Engineer: The target is an Asp23/Gls24 family envelope stress response protein from Metamycoplasma, possibly just one domain of it: MNLENIKEIIISNIEMIAGIAGFRSITNDDDTKLDSRNIVIEESLEFPKILNVSIGLVLITNVSAKHIVEEIHQIITYELSKSEYVLGKLEIYIKGTK

The starting binder is a nanobody, numbered sequentially along its chain: QVQLQESGGGLVQAGGSLRLSCAASGTTSGIIMTGWYRQAPGKERELVAGILDNGVLLYADSVKGRFTISRDNAKNTVYLQMNSLKPEDTAVYYCAVSYDVVISDTSEVDYWGQGTQVTVSS

Backbone model:
């Protein structure tokens, strides 16, 4: 399974999590649009087959941040377990609530 | 009970760097999140960065790309590397541990450190 397909599967599953209002760009602060394509998944330059994930997270007001963050982590590790890739860093940037 | 000892604060010029350390002692089982919060004058305490027991890293958007949280489990110590410091980073920085993920409701933090002052001059 190629890297682009794995990225798409991960993004598709994360965007379905209840309690997420959306995903903001982590590289362009002027872009206020909420889009799951703003999730960044990159192979480590130092270690082949290690994927680093960065997410600009916007939560719905009054939801459990713990459960959402844990679900994101569980989805990524589960989907990667079906592949040759392993999760490296998972960085979540808290962009706000709606 | 958990005791937290912060170190590494100080005065630095804009663009400079500091590294904060938080050593934890006592009964550390069950901790879900260890993190750094900051409180600037006239403002509420806010999350800066956190590291979860499963390795997930959390960051405030305002510090993205500039701050890095890390952990040395053998020493029960969490570090905050602060680069490219700006005057708006001026605050008292508190180490904290929680039995839950705590982002905005700091009343859910279980243990606080004493705080360390970081002052960034222009």
């Amino acid at each position: 399974m190629n890297l682009e397909n794995i990225k798409e599967i991960i993004i598709s599953n994360i965007e379905m999590i209840a309690g997420i209002a959306g995903f903001r760009s982590i590289t362009n602060d002027d872009d206020t649009k909420l889009d799951s394509r703003n999730i960044v998944i990159e192979e480590s330059l130092e270690f082949p087959k290690i994927l680093n994930v960065s997410i600009g997270l916007v939560l719905i007001t009054n939801v459990s941040a713990k459960h959402i963050v844990e679900e994101i982590h569980q989805i990524i590790t589960y989907e990667l377990s079906k592949s040759e890739y392993v999760l490296g860093k998972l960085e979540i940037y808290i962009k706000g609530t709606k | 009970q958990v005791q937290l000892q912060e170190s590494g604060g100080g005065l630095v010029q804009a663009g400079g760097s500091l590294r904060l350390s938080c050593a934890a002692s006592g009964t550390t089982s069950g901790i879900i999140m260890t993190g750094w919060y900051r409180q600037a004058p006239g403002k509420e305490r806010e999350l800066v960065a956190g590291i979860l027991d499963n390795g997930v890293l959390l960051y405030a958007d305002s510090v993205k790309g500039r701050f890095t949280i890390s952990r040395d489990n053998a020493k029960n110590t969490v570090y905050l590397q602060m680069n490219s410091l700006k005057p708006e980073d001026t605050a008292v920085y508190y180490c904290a541990v929680s039995y839950d993920v705590v982002i905005s409701d700091t009343s859910e933090v279980d243990y606080w450190g004493q705080g360390t002052q970081v002052t960034v001059s222009s």

How does it sit?

Analyst: All structures and outcomes here are computed, and no experiment backs them. The binder's CDR2 runs alongside a target strand, with L57, Y59 and the framework residue D61 making backbone hydrogen bonds to the target's L90, I92 and I94. Binder residues N54, V56 and L58 face a neighbouring helix carrying V69 and H73. In CDR3, D100 and V101 meet the target's K66, while I103 touches its A65 and I94. The binder's K64 forms a salt bridge with D29 in a target loop.

Engineer: The first candidate combines N54D and D100E. Is it a better, worse or equivalent binder?

Analyst: Worse, by prediction. The binder's D54 stays against the target's H73 and adds a hydrogen bond to it, while E100 touches the target's K66 much as the aspartate does. These contacts don't explain the drop, and neither change can be blamed alone.

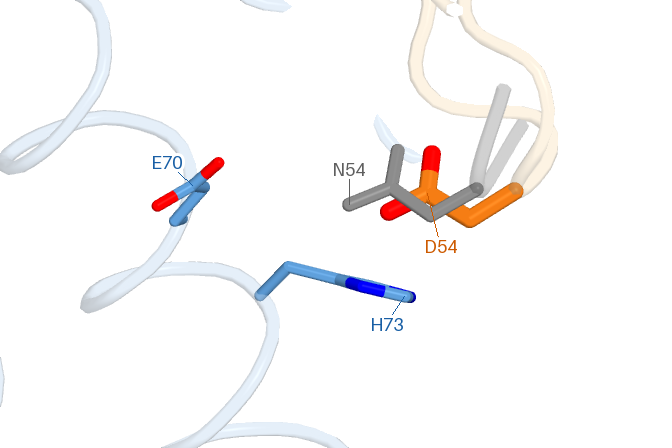
N54D is shown near E70 and H73, with the old side chain gray, the new one orange and target residues blue. Each close-up shows one of several predicted models, with close polar atoms joined by dashes; the text goes by what most predictions agree on, which may be fewer bonds.

Engineer: Does V56Y with L58I raise, lower or preserve binding?

Analyst: It lowers predicted binding sharply. In the starting design, both binder residues touch the target's V69 and I92, and V56 also reaches H73 and L90. The candidate has no reliable docking position, so there are no new contacts to read. A bulky ring or altered branching may fit poorly between helix and strand.

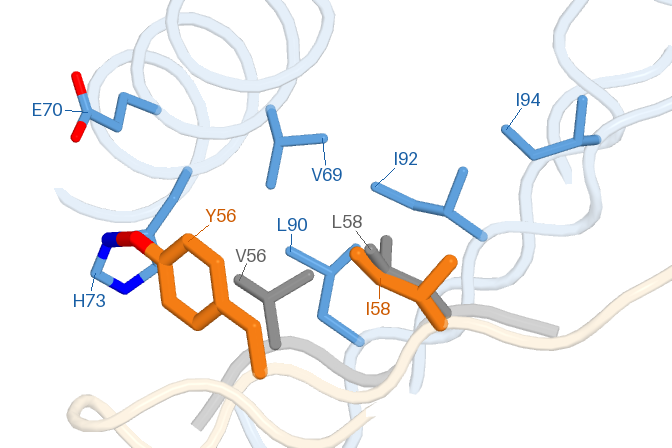
V56Y and L58I are shown with the target's V69, H73, L90 and I92.

Engineer: Would N54L with D100E outperform the starting design?

Analyst: Yes, it is predicted to, and becomes the best design so far. L54 keeps contact with the target's H73, and the longer E100 now forms a salt bridge with its K66. The binder's D61 also swaps salt bridge partners, from the target's K95 to R24. The first candidate has E100 too, so leucine evidently suits position 54 better than aspartate does. Both changes carry forward.

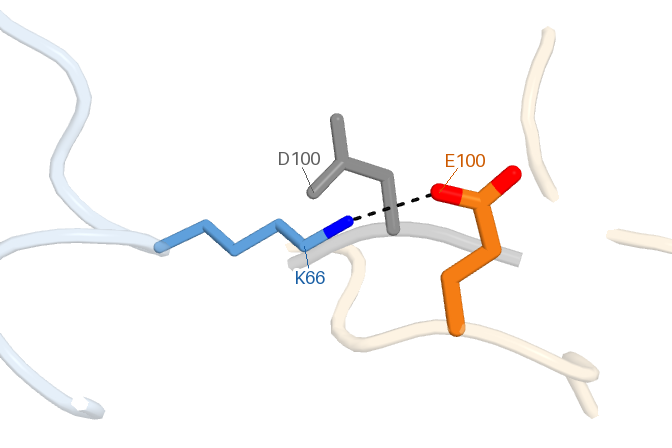
D100E is shown with the target's K66.

Engineer: Does L57F with Y59T weaken binding?

Analyst: Yes, greatly, in the prediction. Both positions keep their backbone hydrogen bonds, and F57 touches the target's K89 and E91 as leucine does. But where Y59 spans the target's E91 and Y93, the short threonine reaches only Y93. The binder's K64 also loses its salt bridge to D29. Reduced coverage of the strand is a plausible cause, though the changes aren't separated.

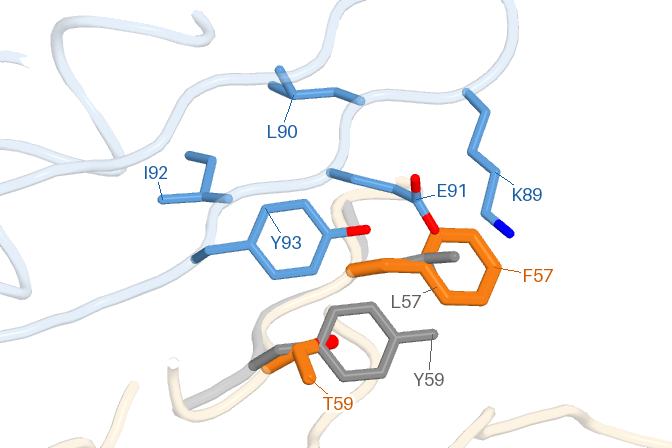
L57F and Y59T are shown with the target's strand around E91 and Y93.

Engineer: With I103W, would the binder hold on more firmly?

Analyst: No, far less firmly, as modelled. This CDR3 isoleucine touches both A65 on the target's helix and I94 on its strand, whereas tryptophan keeps only I94. The broad, rigid ring probably cannot settle between the two.

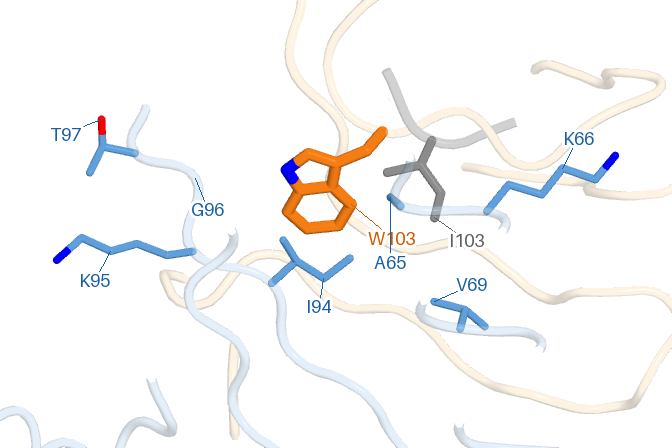
I103W is shown with the target's A65, I94 and nearby residues.

Engineer: Does Y59V reduce affinity?

Analyst: Yes, predicted affinity falls a long way. Valine keeps the backbone bonds and the contact with the target's Y93 but loses E91, and nearby hydrophobic contacts rearrange. As this change comes alone, it suggests that strand pairing is not enough and the tyrosine side chain matters.

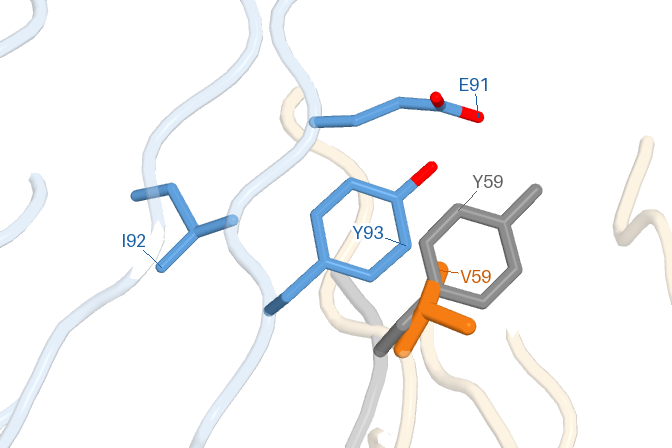
Y59V is shown with the target's E91, I92 and Y93.

Engineer: How does L54D with V56F rate: better, worse or equivalent?

Analyst: Much worse, computationally. At binder position 54, a hydrogen bond to the target's H73 replaces leucine's nonpolar contact. F56 keeps the target's H73, L90 and I92 and adds V69, but touching more need not mean fitting better. Crowding by the ring or the cost of partly burying a charge could be responsible.

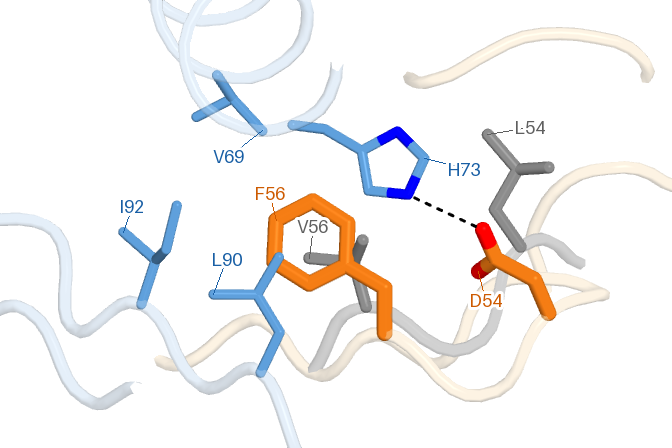
V56F and L54D are shown with the target's V69, H73, L90 and I92.

Engineer: Which way does Y59W with E100Q move binding?

Analyst: Steeply down, in the prediction. W59 stays against the target's Y93 but trades tyrosine's close fit on E91 for a hydrogen bond. Neutral Q100 gives up the salt bridge and only grazes the target's K66. Either loss could matter.

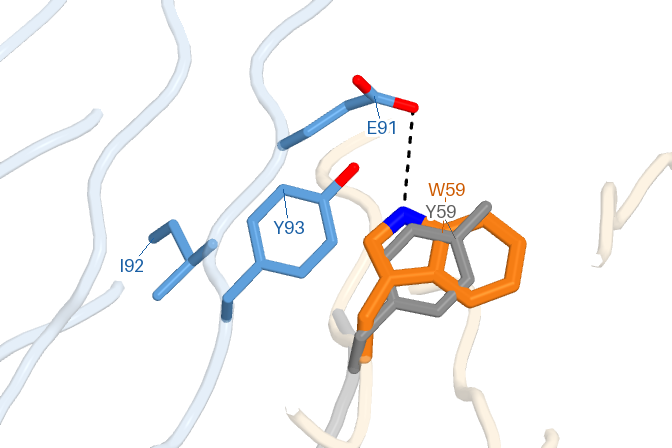
Y59W is shown with the target's E91, I92 and Y93.

Engineer: Is it fair to say L54H beats the best design so far?

Analyst: Yes, it is predicted to bind better, and H54 carries forward alongside E100. Like leucine, histidine rests against the target's H73, perhaps with a more favorable ring-to-ring fit. Elsewhere, the binder's E108 gains a salt bridge with the target's K66, and D61 no longer sits close to the like-charged D29 of the target. The benefit may therefore be partly indirect.

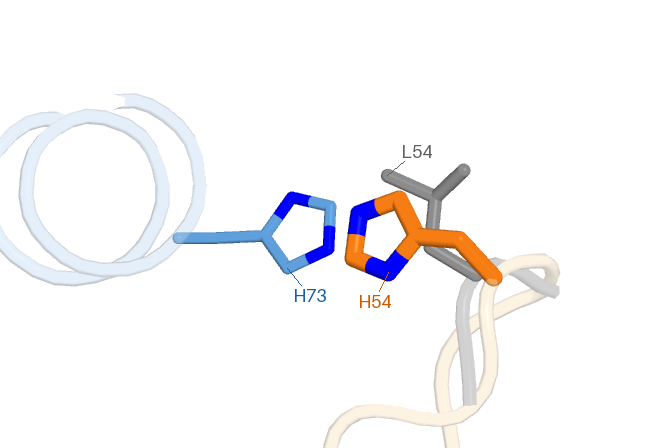
L54H is shown with the target's H73.

Engineer: Is binding weakened by V56I?

Analyst: Yes, modelled binding is far weaker. Isoleucine keeps valine's contacts with the target's H73 and L90 and adds V69, but the binder's E108 loses its bridge to K66. One extra carbon may be enough to disturb how the binder sits.

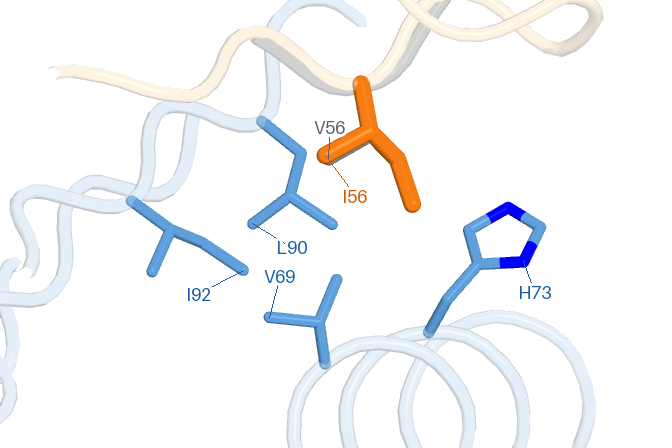
V56I is shown with the target's V69, H73, L90 and I92.

Engineer: Would V56S give a firmer hold?

Analyst: No, the expected hold is much looser. Serine keeps the target's L90 but loses H73, and the bridge from the binder's E108 disappears again. With both larger and smaller replacements faring badly, this spot seems to need a nonpolar side chain of valine's size.

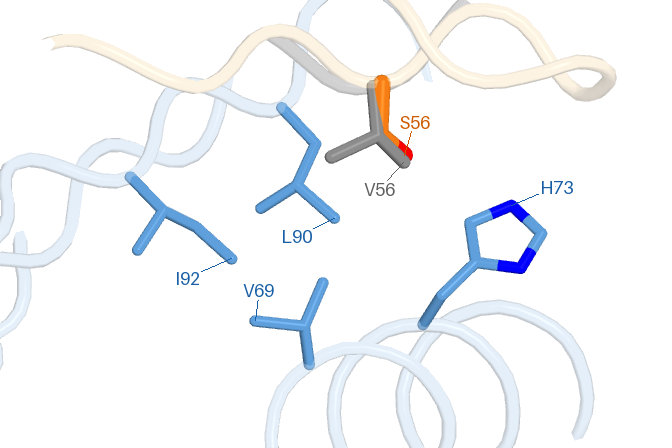
V56S is shown with the target's V69, H73, L90 and I92.

Engineer: Does I32Y with L57I cost affinity?

Analyst: Yes, predicted affinity drops. In CDR1, I32 has no stable contact, while Y32 touches the target's E70 and hydrogen bonds to it. I57 keeps the backbone pairing and the target's E91 but loses K89, perhaps because it branches closer to the backbone. The new CDR1 contact is not enough to make the pair an improvement.

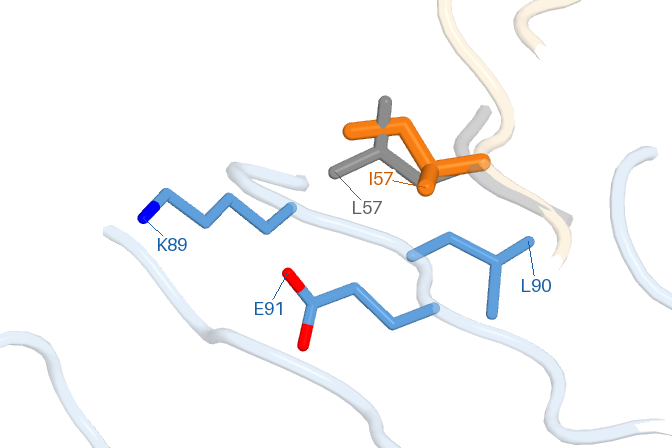
L57I is shown with the target's K89, L90 and E91.

Engineer: Is Y59D better, worse or about the same?

Analyst: Far worse, by prediction. The binder no longer settles into a dependable position. Aspartate removes the ring that spans the target's E91 and Y93 and would put a negative charge near E91, so lost surface and repulsion may both contribute.

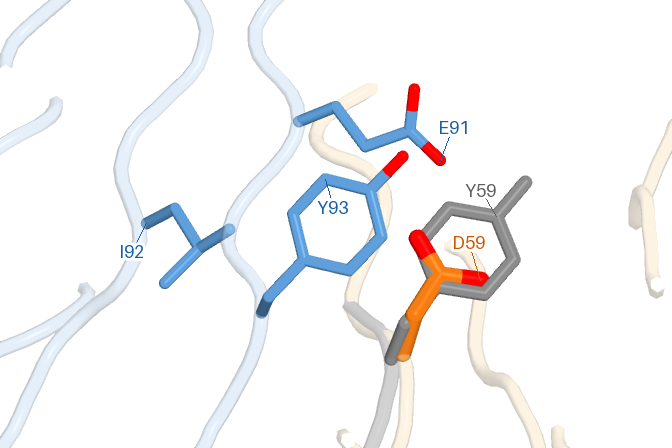
Y59D is shown with the target's E91, I92 and Y93.

Engineer: Does E108G raise binding, lower it or leave it alone?

Analyst: It lowers predicted binding. The glutamate's salt bridge to the target's K66 goes, and glycine makes no lasting contact. That supports a useful role for the bridge, although glycine may also loosen CDR3.

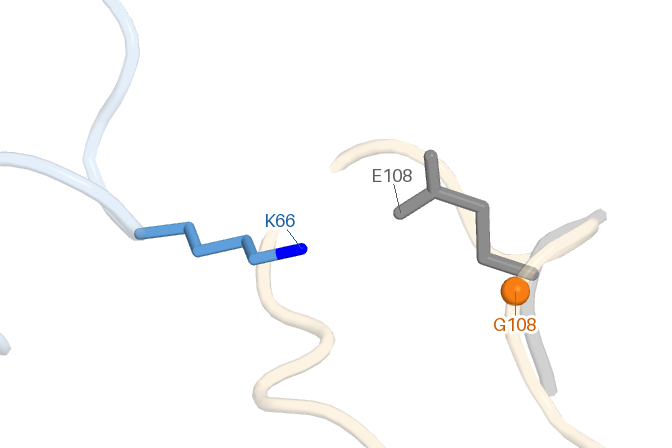
E108G is shown with the target's K66.

Engineer: Does Y59W with V101D outperform the best design so far?

Analyst: No, it is predicted to fall far short. W59 keeps the target's Y93 and the backbone bonds but loses E91. D101 replaces valine's nonpolar contact with the target's K66 with a salt bridge, and hydrogen bonds to its H67. The whole binder shifts, with L57 losing the target's K89 and L58 losing V69. The new polar contacts seem to come at the expense of the CDR2 fit, though either change could drive the shift.

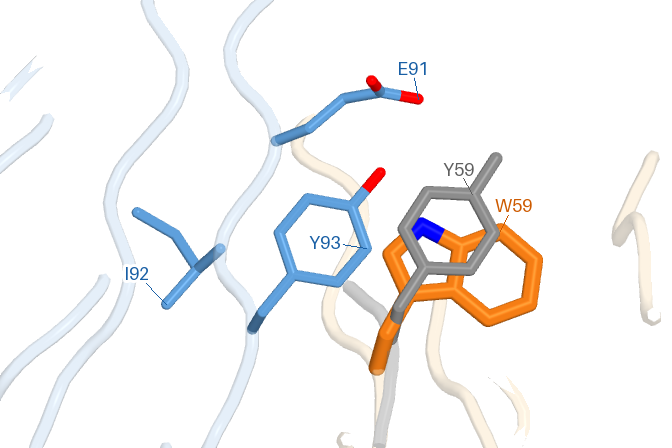
Y59W is shown beside the target's strand residues E91, I92 and Y93.

Engineer: And L52V, does that weaken binding?

Analyst: Yes, in the model it does. Leucine and valine at this CDR2 position both just brush the target's V69, so direct contact explains little. However, the binder's L58 loses V69 and its D61 loses the bridge to R24. L52 may help by holding its neighbours in place.

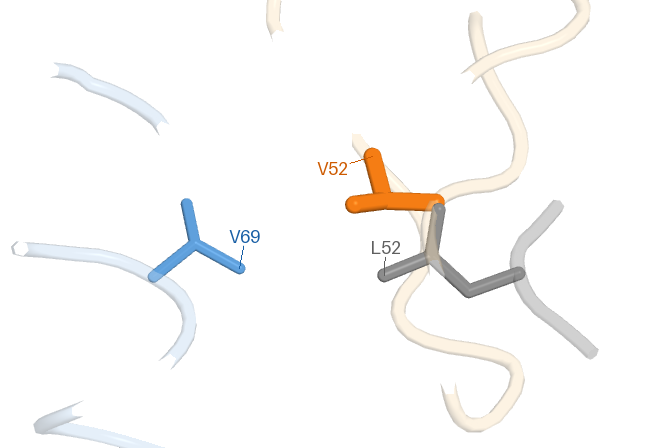
L52V is shown with the target's V69.

Engineer: Would the binder grip more tightly with L57Y and E108Y?

Analyst: No, the computed grip is far weaker. Y57 keeps leucine's backbone bonds and its contacts with the target's K89 and E91. Y108 makes no persistent contact, so its position's bridge to the target's K66 is gone, as is the one from the binder's D61 to R24. Losing the acid at 108 fits the glycine result, but the larger drop here may involve either tyrosine.

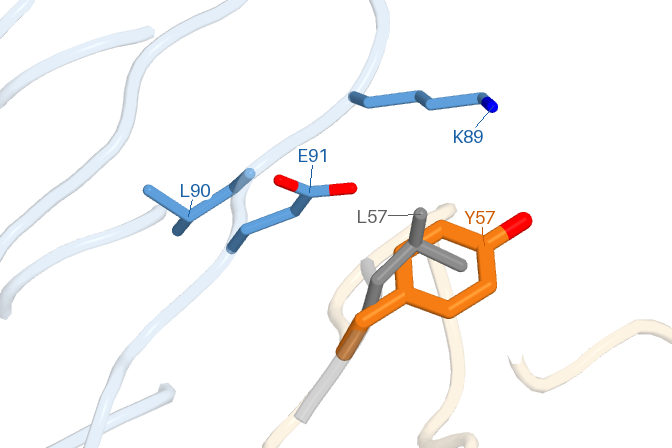
L57Y is shown with the target's K89, L90 and E91.

Engineer: Does Y59R reduce the binder's affinity?

Analyst: Yes, the predicted reduction is large. Arginine keeps the backbone pairing, forms a salt bridge with the target's E91, and both touches and hydrogen bonds to Y93. Those contacts look favorable and don't account for the result. My inference is that a flexible charged chain cannot replace tyrosine's flat fit across both residues.

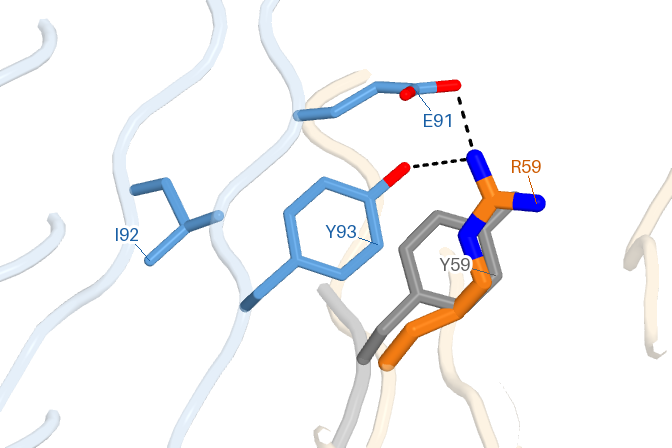
Y59R is shown with the target's E91, I92 and Y93.

Engineer: Which design comes out best overall?

Analyst: The one carrying N54H and D100E relative to the start. It has a confidently modelled interface and is predicted to bind far better than the starting design.

Its sequence is: QVQLQESGGGLVQAGGSLRLSCAASGTTSGIIMTGWYRQAPGKERELVAGILDHGVLLYADSVKGRFTISRDNAKNTVYLQMNSLKPEDTAVYYCAVSYEVVISDTSEVDYWGQGTQVTVSS

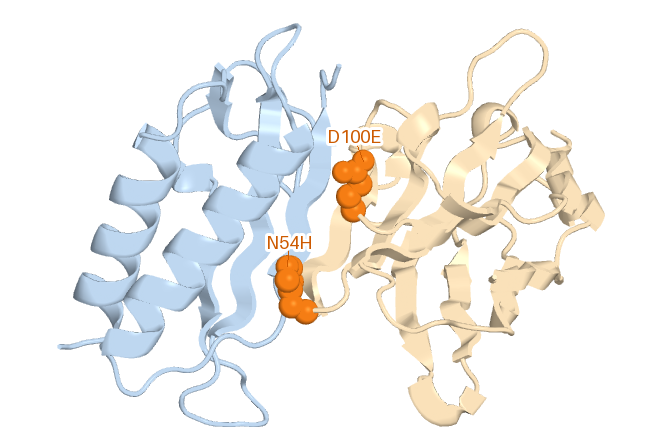
The final complex is shown with the target pale blue, the binder pale orange and the side chains that differ from the start as orange spheres.

Engineer: So what does this target want from a binder?

Analyst: The predictions favor backbone pairing with the target's L90, I92 and I94 through binder positions 57, 59 and 61, supported by closely fitting side chains. They favor tyrosine at 59, across the target's E91 and Y93, and valine at 56, against H73 and L90. Histidine is the best residue tried at 54, also facing H73. Leucine is favored at 52 and compact isoleucine at 103. The leucines at 57 and 58 look worth keeping, though they are only ever changed in pairs with other positions.

Around that core, the predictions favor glutamates at binder positions 100 and 108, both pairing with the target's K66, while the binder's D61 and K64 pair with the target's R24 and D29. They disfavor resizing 56, replacing the tyrosine at 59, tryptophan at 103, aspartate at 54 and removing the acids that meet K66. On this target, an added hydrogen bond or salt bridge is not expected to make up for a poorer fit along the strand and helix.